Mutating a nanobody against a Pam3 plug gp18 domain protein

A tyrosine on a strand near the start of the target chain lay at the centre of the site, its ring surrounded by binder side chains. The target was the cyanophage baseplate Pam3 plug gp18 domain-containing protein from Formicincola oecophyllae, possibly just one domain of it, and the binder was a 116-residue nanobody. All structures came from modelling, and effects on binding were predicted from those models rather than measured.

Target sequence: MITIYFEPSQYTAPPFQFSCALAEDNMTVSITWNAAAGRWYFRLQDGSFETLLYRPLIASPVDYDFNLVAGLSASSIVFREATQMFEITP

Starting nanobody: QVQLQESGGGLVQAGGSLRLSCVASGRVTSIQQSVWFRQAPGKERKFVAAIGGEDIVYAESVKGRFTISRDNAKNTVHLQMNSLKPEDTAVYYCHSSFYRLYESYWGKGTQVTVSS

Structure prediction before any mutation:
């Protein structure tokens, strides 16, 4: 399991971004502030930088996994509320 | 597998400085993200500073006093801690992820004690 820390503090720089290997491809995750919705959004791009998913960043509580890529990948990506870490299971 | 080892902790008087190092060894690739956390006795582990790609983030309590940096050639992340205060007393842990590895890693921690 890969863990990536995300501090939701004020970024004035480009979106927070990291790459990860999922079962289907090497992917790029981007986290952006959506001002119209007033919340963080999760974007997943494949190796060709085609957007596969763009959805609200939904945090998981300690005892339940909201898999952000459910139905899209055999891998999982969960954002853990208590630790503010992405948990990537390739 | 990768092993992380912190060093540079110790006892220092308030107003002093310390430089922590986190060295990665083993089957190391390029560092993707490194984070310093600290944990005081009986407290939760707290975020201190992070470096990943070109992004650097600090906890509000350490901004202007601490500087995170990395030496990719040596697989080392540093935390320069200036103007230390007694409330900075804690065990400091590094946490790192690496490109093309399937795990993230924790160091064993280094004690920092700041006396008044």
């Amino acid at each position: 399991m890969i863990t990536i820390y995300f501090e939701p503090s004020q970024y004035t720089a480009p979106p927070f971004q990291f790459s990860c290997a999922l079962a289907e491809d090497n992917m790029t995750v981007s986290i952006t502030w959506n001002a119209a919705a007033g919340r963080w959004y999760f974007r997943l791009q494949d190796g060709s930088f085609e957007t596969l998913l763009y959805r609200p960043l939904i945090a998981s509580p300690v005892d339940y996994d909201f898999n952000l890529v459910a139905g899209l990948s055999a891998s999982s990506i969960v954002f853990r509320e208590a630790t503010q870490m992405f948990e990537i299971t390739p | 597998q990768v092993q992380l080892q912190e060093s540079g902790g110790g006892l220092v008087q308030a107003g002093g400085s310390l430089r922590l190092s986190c060295v990665a060894s083993g089957r190391v690739t390029s560092i993707q993200q490194s984070v310093w956390f600290r944990q005081a006795p009986g407290k939760e582990r707290k975020f201190v500073a992070a470096i990943g790609g070109e992004d650097i983030v600090y906890a509000e309590s350490v901004k202007g006093r601490f500087t995170i940096s990395r030496d990719n050639a040596k697989n080392t992340v540093h935390l320069q801690m200036n103007s230390l205060k007694p409330e900075d007393t804690a065990v400091y842990y590094c946490h790192s992820s690496f490109y093309r590895l399937y795990e993230s890693y924790w160091g064993k921690g280094t004690q920092v004690t700041v006396s008044s």

Residues were numbered sequentially along each chain, without an antibody scheme. The tyrosine, target Y5, met Q33 and V35 of the binder's CDR1 and F37 and F47 of its framework. CDR3 ran along target M1 to T3, while CDR2 faced the loop around target E7. All mutations were in the binder, and each variant was compared with the reference, the best design up to that point.

The V57T, Y102L variant was predicted to leave the binder far less able to bind. V57 in CDR2 had packed against target E7 and Y11, while Y102 in CDR3 had rested on target P90 and made a backbone hydrogen bond with M1. The variant could not be placed reliably, and the loss could not be assigned to either the more polar threonine or the missing ring.

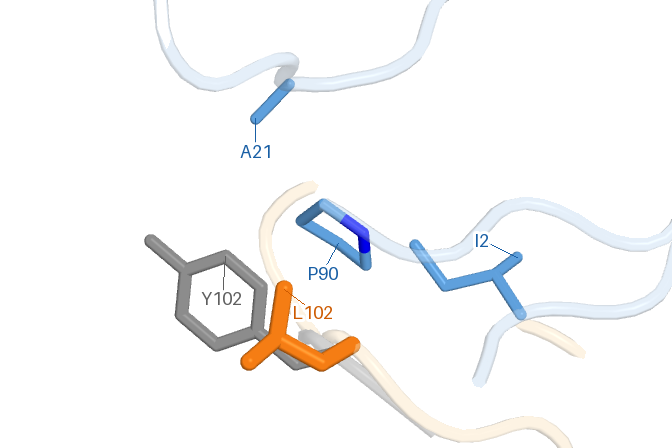
Y102L overlaid on the reference pose near target I2, A21 and P90, with the old side chain gray, the new one orange and target residues blue. Dashes in these pictures mark polar contacts in a single prediction; the description keeps to bonds found in a majority of the models.

Q32Y with Y102L was probably a much worse binder. Q32 in CDR1 had lain against target I4 and hydrogen-bonded to the backbone of S19. A rigid tyrosine might not reproduce the reach of that flexible amide, but the models settled on no binding position, and Y102L could also have been responsible.

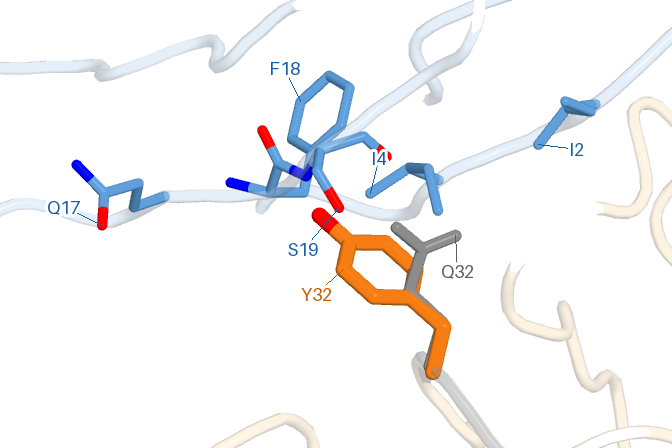
Q32Y overlaid on the reference pose near target I4, F18 and S19.

For mutant R100G, predicted binding was greatly enhanced. Neither residue at this CDR3 position touched the target consistently, so contacts did not explain the gain. Glycine may have let the loop bend more favourably, or removing the positive charge may have helped. This variant became the reference.

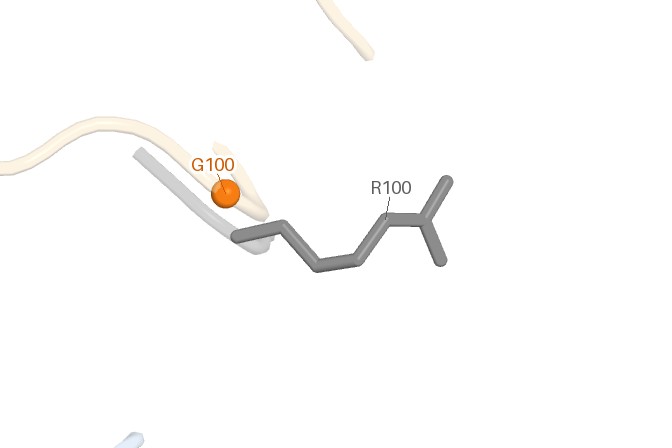
R100G, with no target residue close enough to be drawn.

The V57I, Y102S variant was expected to bind less well. V57 had packed against target E7, Q10 and Y11, whereas the larger isoleucine retained only E7, suggesting a poorer fit to that loop. S102 kept the backbone bond to target M1 but no longer reached P90. Either loss could have contributed.

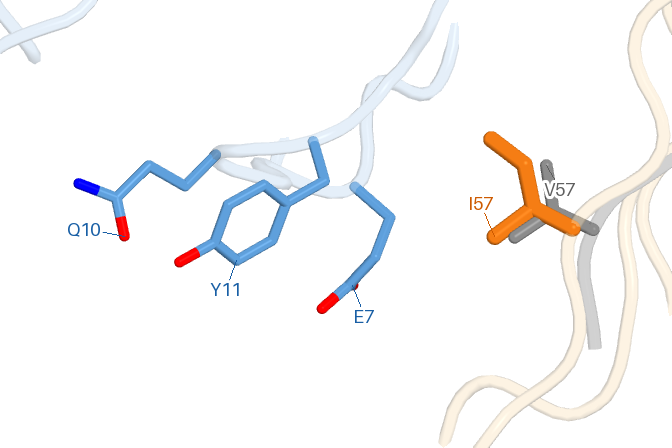
V57I near target E7, Q10 and Y11.

Q32F alone probably made a much worse binder. No dependable pose remained. Phenylalanine could offer target I4 a hydrophobic surface, but its side chain could not hydrogen-bond to the S19 backbone. The position appeared to need glutamine's polar tip, its slim shape, or both.

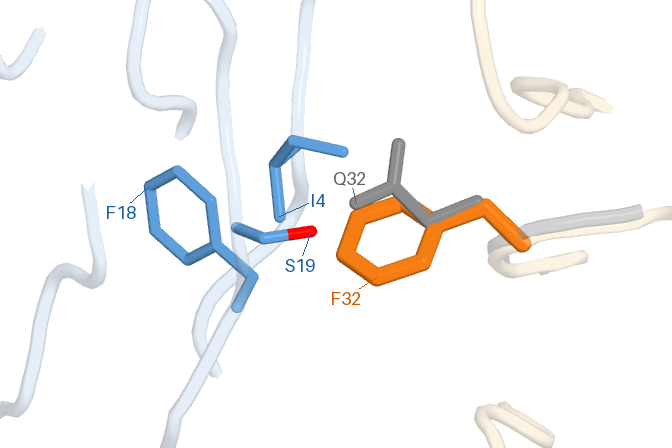
Q32F overlaid on the reference pose near target I4, F18 and S19.

With H95L, modelled binding was sharply diminished. H95, at the base of CDR3, had hydrogen-bonded to target T3 and packed against T3 and M85. The variant's position on the target was uncertain, but leucine had neither the polar nitrogens nor the flat ring, and hydrophobicity alone seemed insufficient.

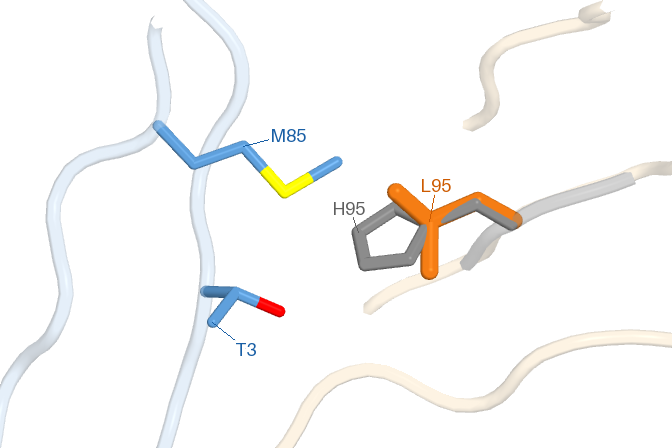
H95L overlaid on the reference pose near target T3 and M85.

The S104G variant was predicted to be far less able to bind. S104 in CDR3 had paired its backbone with target M1, packed on T3, and hydrogen-bonded to both the backbone and side chain of T3. Glycine removed the hydroxyl and made the chain more flexible, either of which could explain why no clear complex emerged.

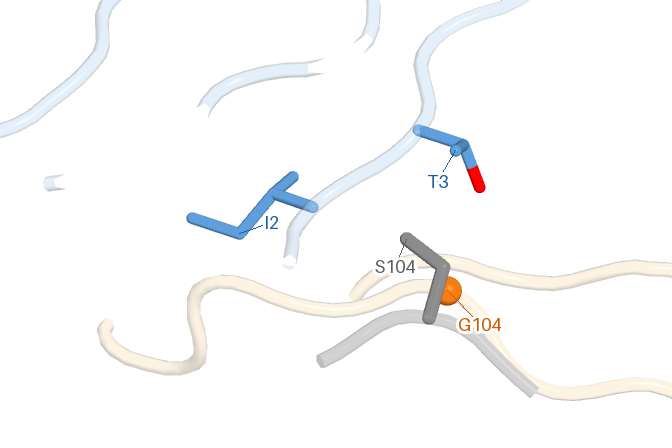
S104G overlaid on the reference pose near target I2 and T3.

I56L together with S104G was also probably a much worse binder, again without a settled pose. I56 in CDR2 had only grazed target Q10. Since S104G alone had fared similarly, losing the serine was enough to account for the result.

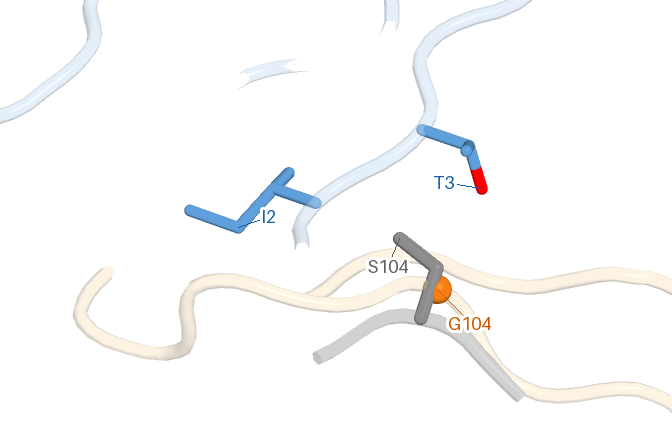
S104G overlaid on the reference pose near target I2 and T3.

For mutant I56L alone, predicted binding was preserved. The faint contact with target Q10 disappeared at no evident cost, which supported the view that S104G had driven the preceding loss. The reference was retained.

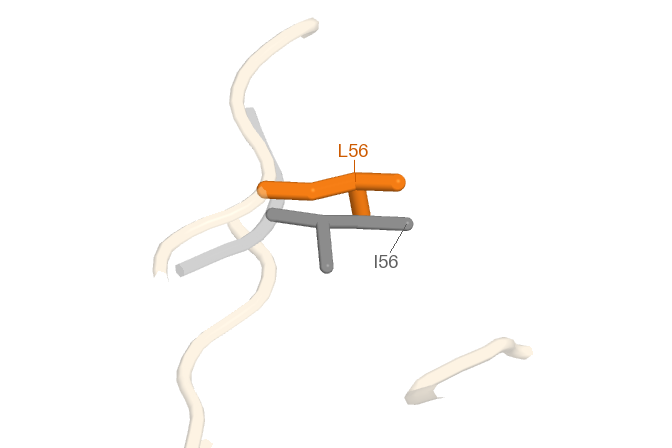
I56L, with no target residue within drawing range.

The Y99T variant was expected to bind far less well. Y99 in CDR3 had only brushed target S19, yet the variant had no reliable placement. So slight a contact hardly explained this; the ring may instead have supported the loop's shape.

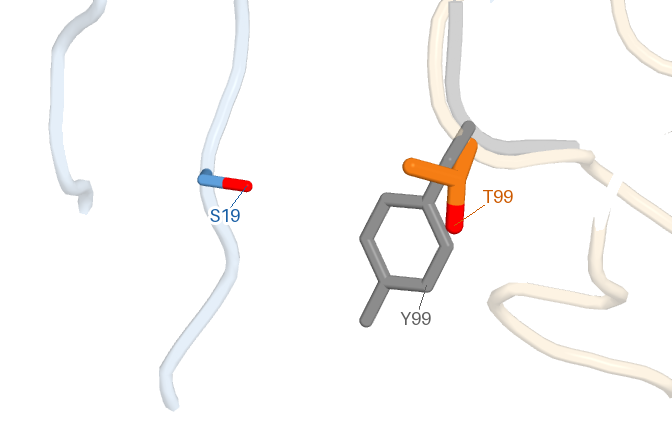
Y99T overlaid on the reference pose near target S19.

D55N with Y102S probably made a better binder. D55 in CDR2 had made no consistent contact, whereas N55 packed against target T12, perhaps because a neutral amide was easier to draw out of water than a carboxylate. S102 gave up target P90 but kept the backbone bond to M1, and binder S104 lost its bond to the T3 side chain. The new contact made D55N a plausible source of the gain, although it was never tested alone. Both mutations joined R100G in the reference.

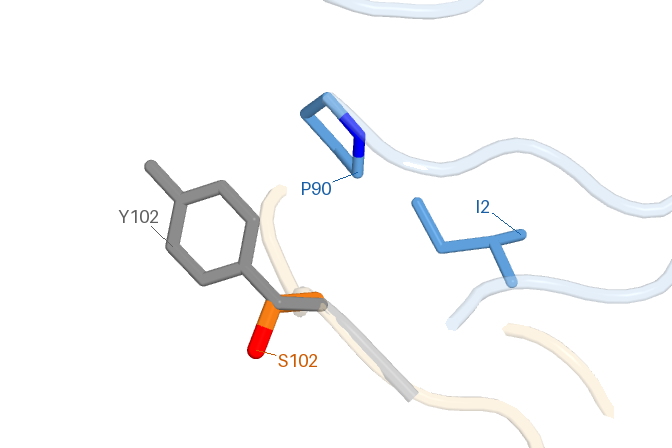
Y102S near target I2 and P90.

With H95Q, computed binding was greatly diminished. Glutamine kept the hydrogen bond to target T3, and S104 even regained its bond to that side chain, but the histidine's packing against T3 and M85 was gone. Taken with H95L, this suggested that the position needed a ring able to pack and hydrogen-bond at once.

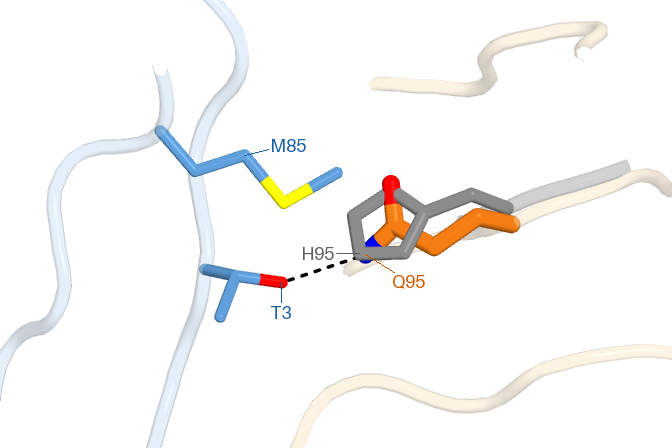
H95Q near target T3 and M85.

The E54L, E103D variant was predicted to bind about as well as the reference. In CDR2, E54 had packed on target P14, which leucine only skimmed. In CDR3, E103 had lightly touched target M1 and I2, while the shorter aspartate hydrogen-bonded to the M1 backbone. The changes may have cancelled or both mattered little, and neither was kept.

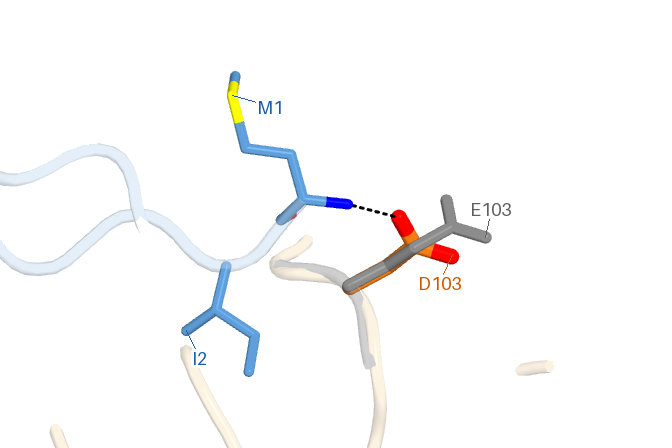
E103D near target M1 and I2.

Q32F with V35L was probably a much worse binder. Q32 had held target I4 and S19, V35 had packed against Y5, and the variant found no convincing pose. Leucine might have crowded the tyrosine, but Q32F had already caused a large predicted loss alone, so little could be learned about V35L.

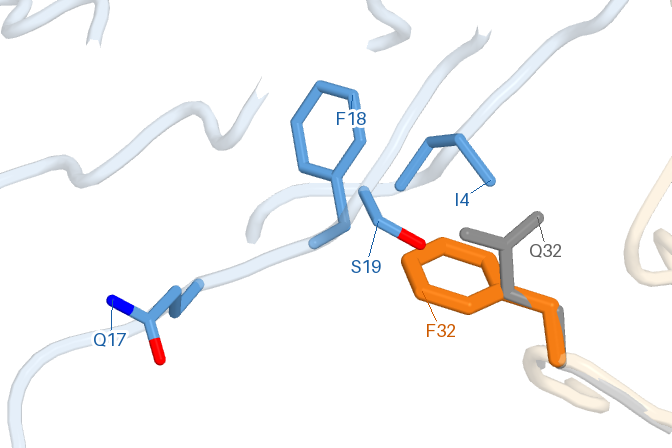
Q32F overlaid on the reference pose near target I4, F18 and S19.

For mutant Y58T, E103Q, modelled binding was about unchanged. Position 58 in CDR2 stayed clear of steady target contact, and Q103 grazed target M1 and I2 as glutamate had. The negative charge at 103 seemed dispensable. The reference stayed as it was.

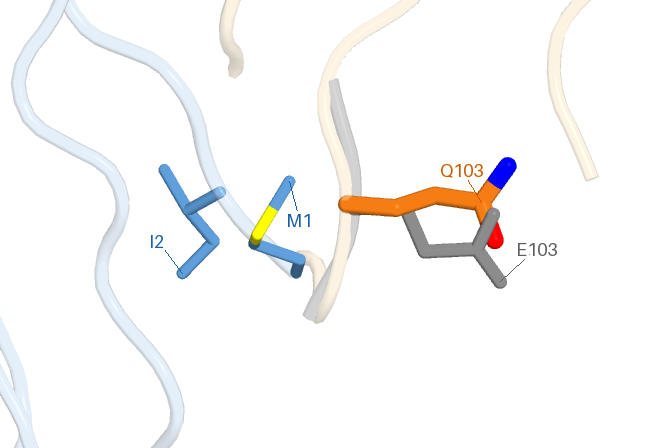
E103Q near target M1 and I2.

The E54D, L101F variant was expected to be far less able to bind. The shorter aspartate lost the packing on target P14, while F101 in CDR3 only brushed target I2, like the leucine before it. Because a weakened P14 contact had been tolerated in the E54L variant, the contacts explained this poorly. The charge's new position or the ring's effect on CDR3 may have mattered.

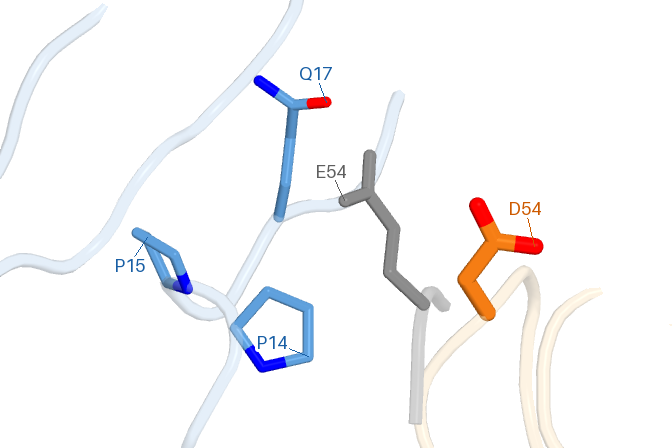
E54D near target P14, P15 and Q17.

Q32K with Q33W probably made a much worse binder. Both glutamines had packed on target I4 and hydrogen-bonded to target backbone, Q32 at S19 and Q33 at Y5, whose residue Q33 also lay against. The models gave no trustworthy arrangement. Lysine's charge or tryptophan's bulk could each have disturbed this patch.

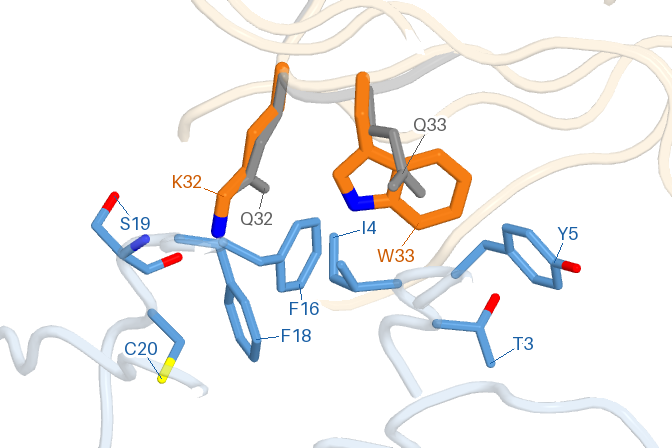
Q32K and Q33W overlaid on the reference pose near target I4, Y5, F18 and S19.

With V35R and I56M, predicted binding fell steeply, and the binder's placement was unresolved. V35 had packed against target Y5, while I56 had no steady contact in this reference. A long, charged arginine in a close hydrophobic contact was the likelier cause, though neither mutation was isolated.

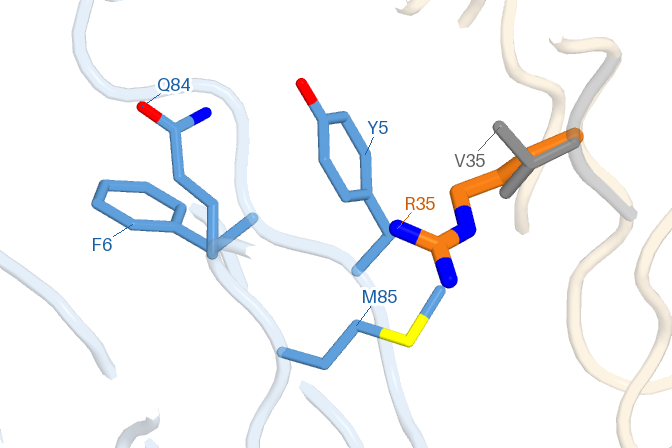
V35R overlaid on the reference pose near target Y5, F6, Q84 and M85.

The Q33V variant was predicted to leave the binder far less able to bind. Q33 had packed against target I4 and Y5 and hydrogen-bonded to the Y5 backbone. Valine, short and nonpolar, could not supply that side-chain bond, which may explain why no consistent pose was found.

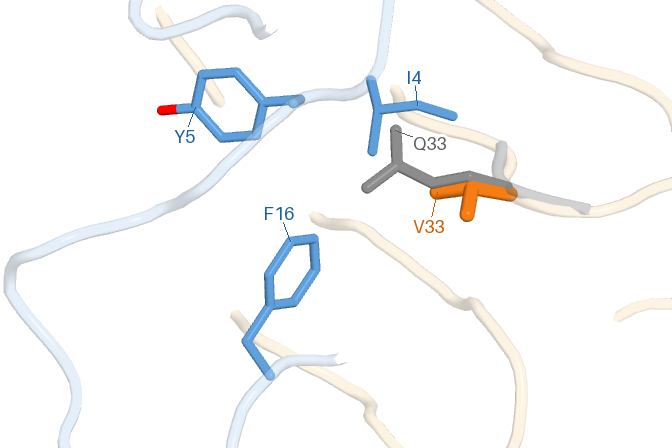
Q33V overlaid on the reference pose near target I4, Y5 and F16.

The best design overall carried D55N, R100G and Y102S. It was predicted to bind far better than the starting nanobody, with moderate confidence in the modelled interface.

Final nanobody: QVQLQESGGGLVQAGGSLRLSCVASGRVTSIQQSVWFRQAPGKERKFVAAIGGENIVYAESVKGRFTISRDNAKNTVHLQMNSLKPEDTAVYYCHSSFYGLSESYWGKGTQVTVSS

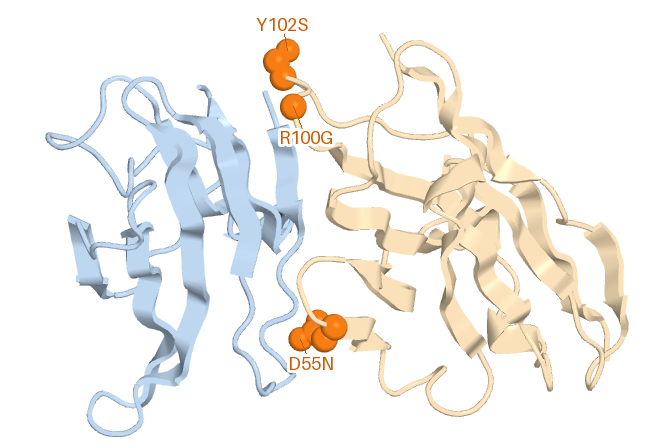
The final complex, with the target pale blue, the binder pale orange and the side chains at mutated positions as orange spheres.

The predictions favoured a binder that gripped the target's first strand through both packing and hydrogen bonds. That meant glutamines at 32 and 33 for target I4 and the backbones of S19 and Y5, histidine at 95 for T3 and M85, and serine at 104 for M1 and T3. Binder V35, F37, F47 and W106 supplied a hydrophobic surface for target Y5 and M85, although the aromatic residues were never varied.

Around that core, the predictions favoured glycine at 100 and tyrosine at 99, for reasons the contacts did not reveal. Less certainly, since the evidence came from paired mutations, they favoured a neutral asparagine at 55 against target T12 and a compact valine at 57 against E7 and Q10. Serine at 102 was enough to keep the backbone bond to M1, and positions 56, 58 and 103 tolerated some change. The changes to avoid were nonpolar replacements for the glutamines, loss of the histidine ring or the S104 hydroxyl, and probably bulk or charge beside target Y5.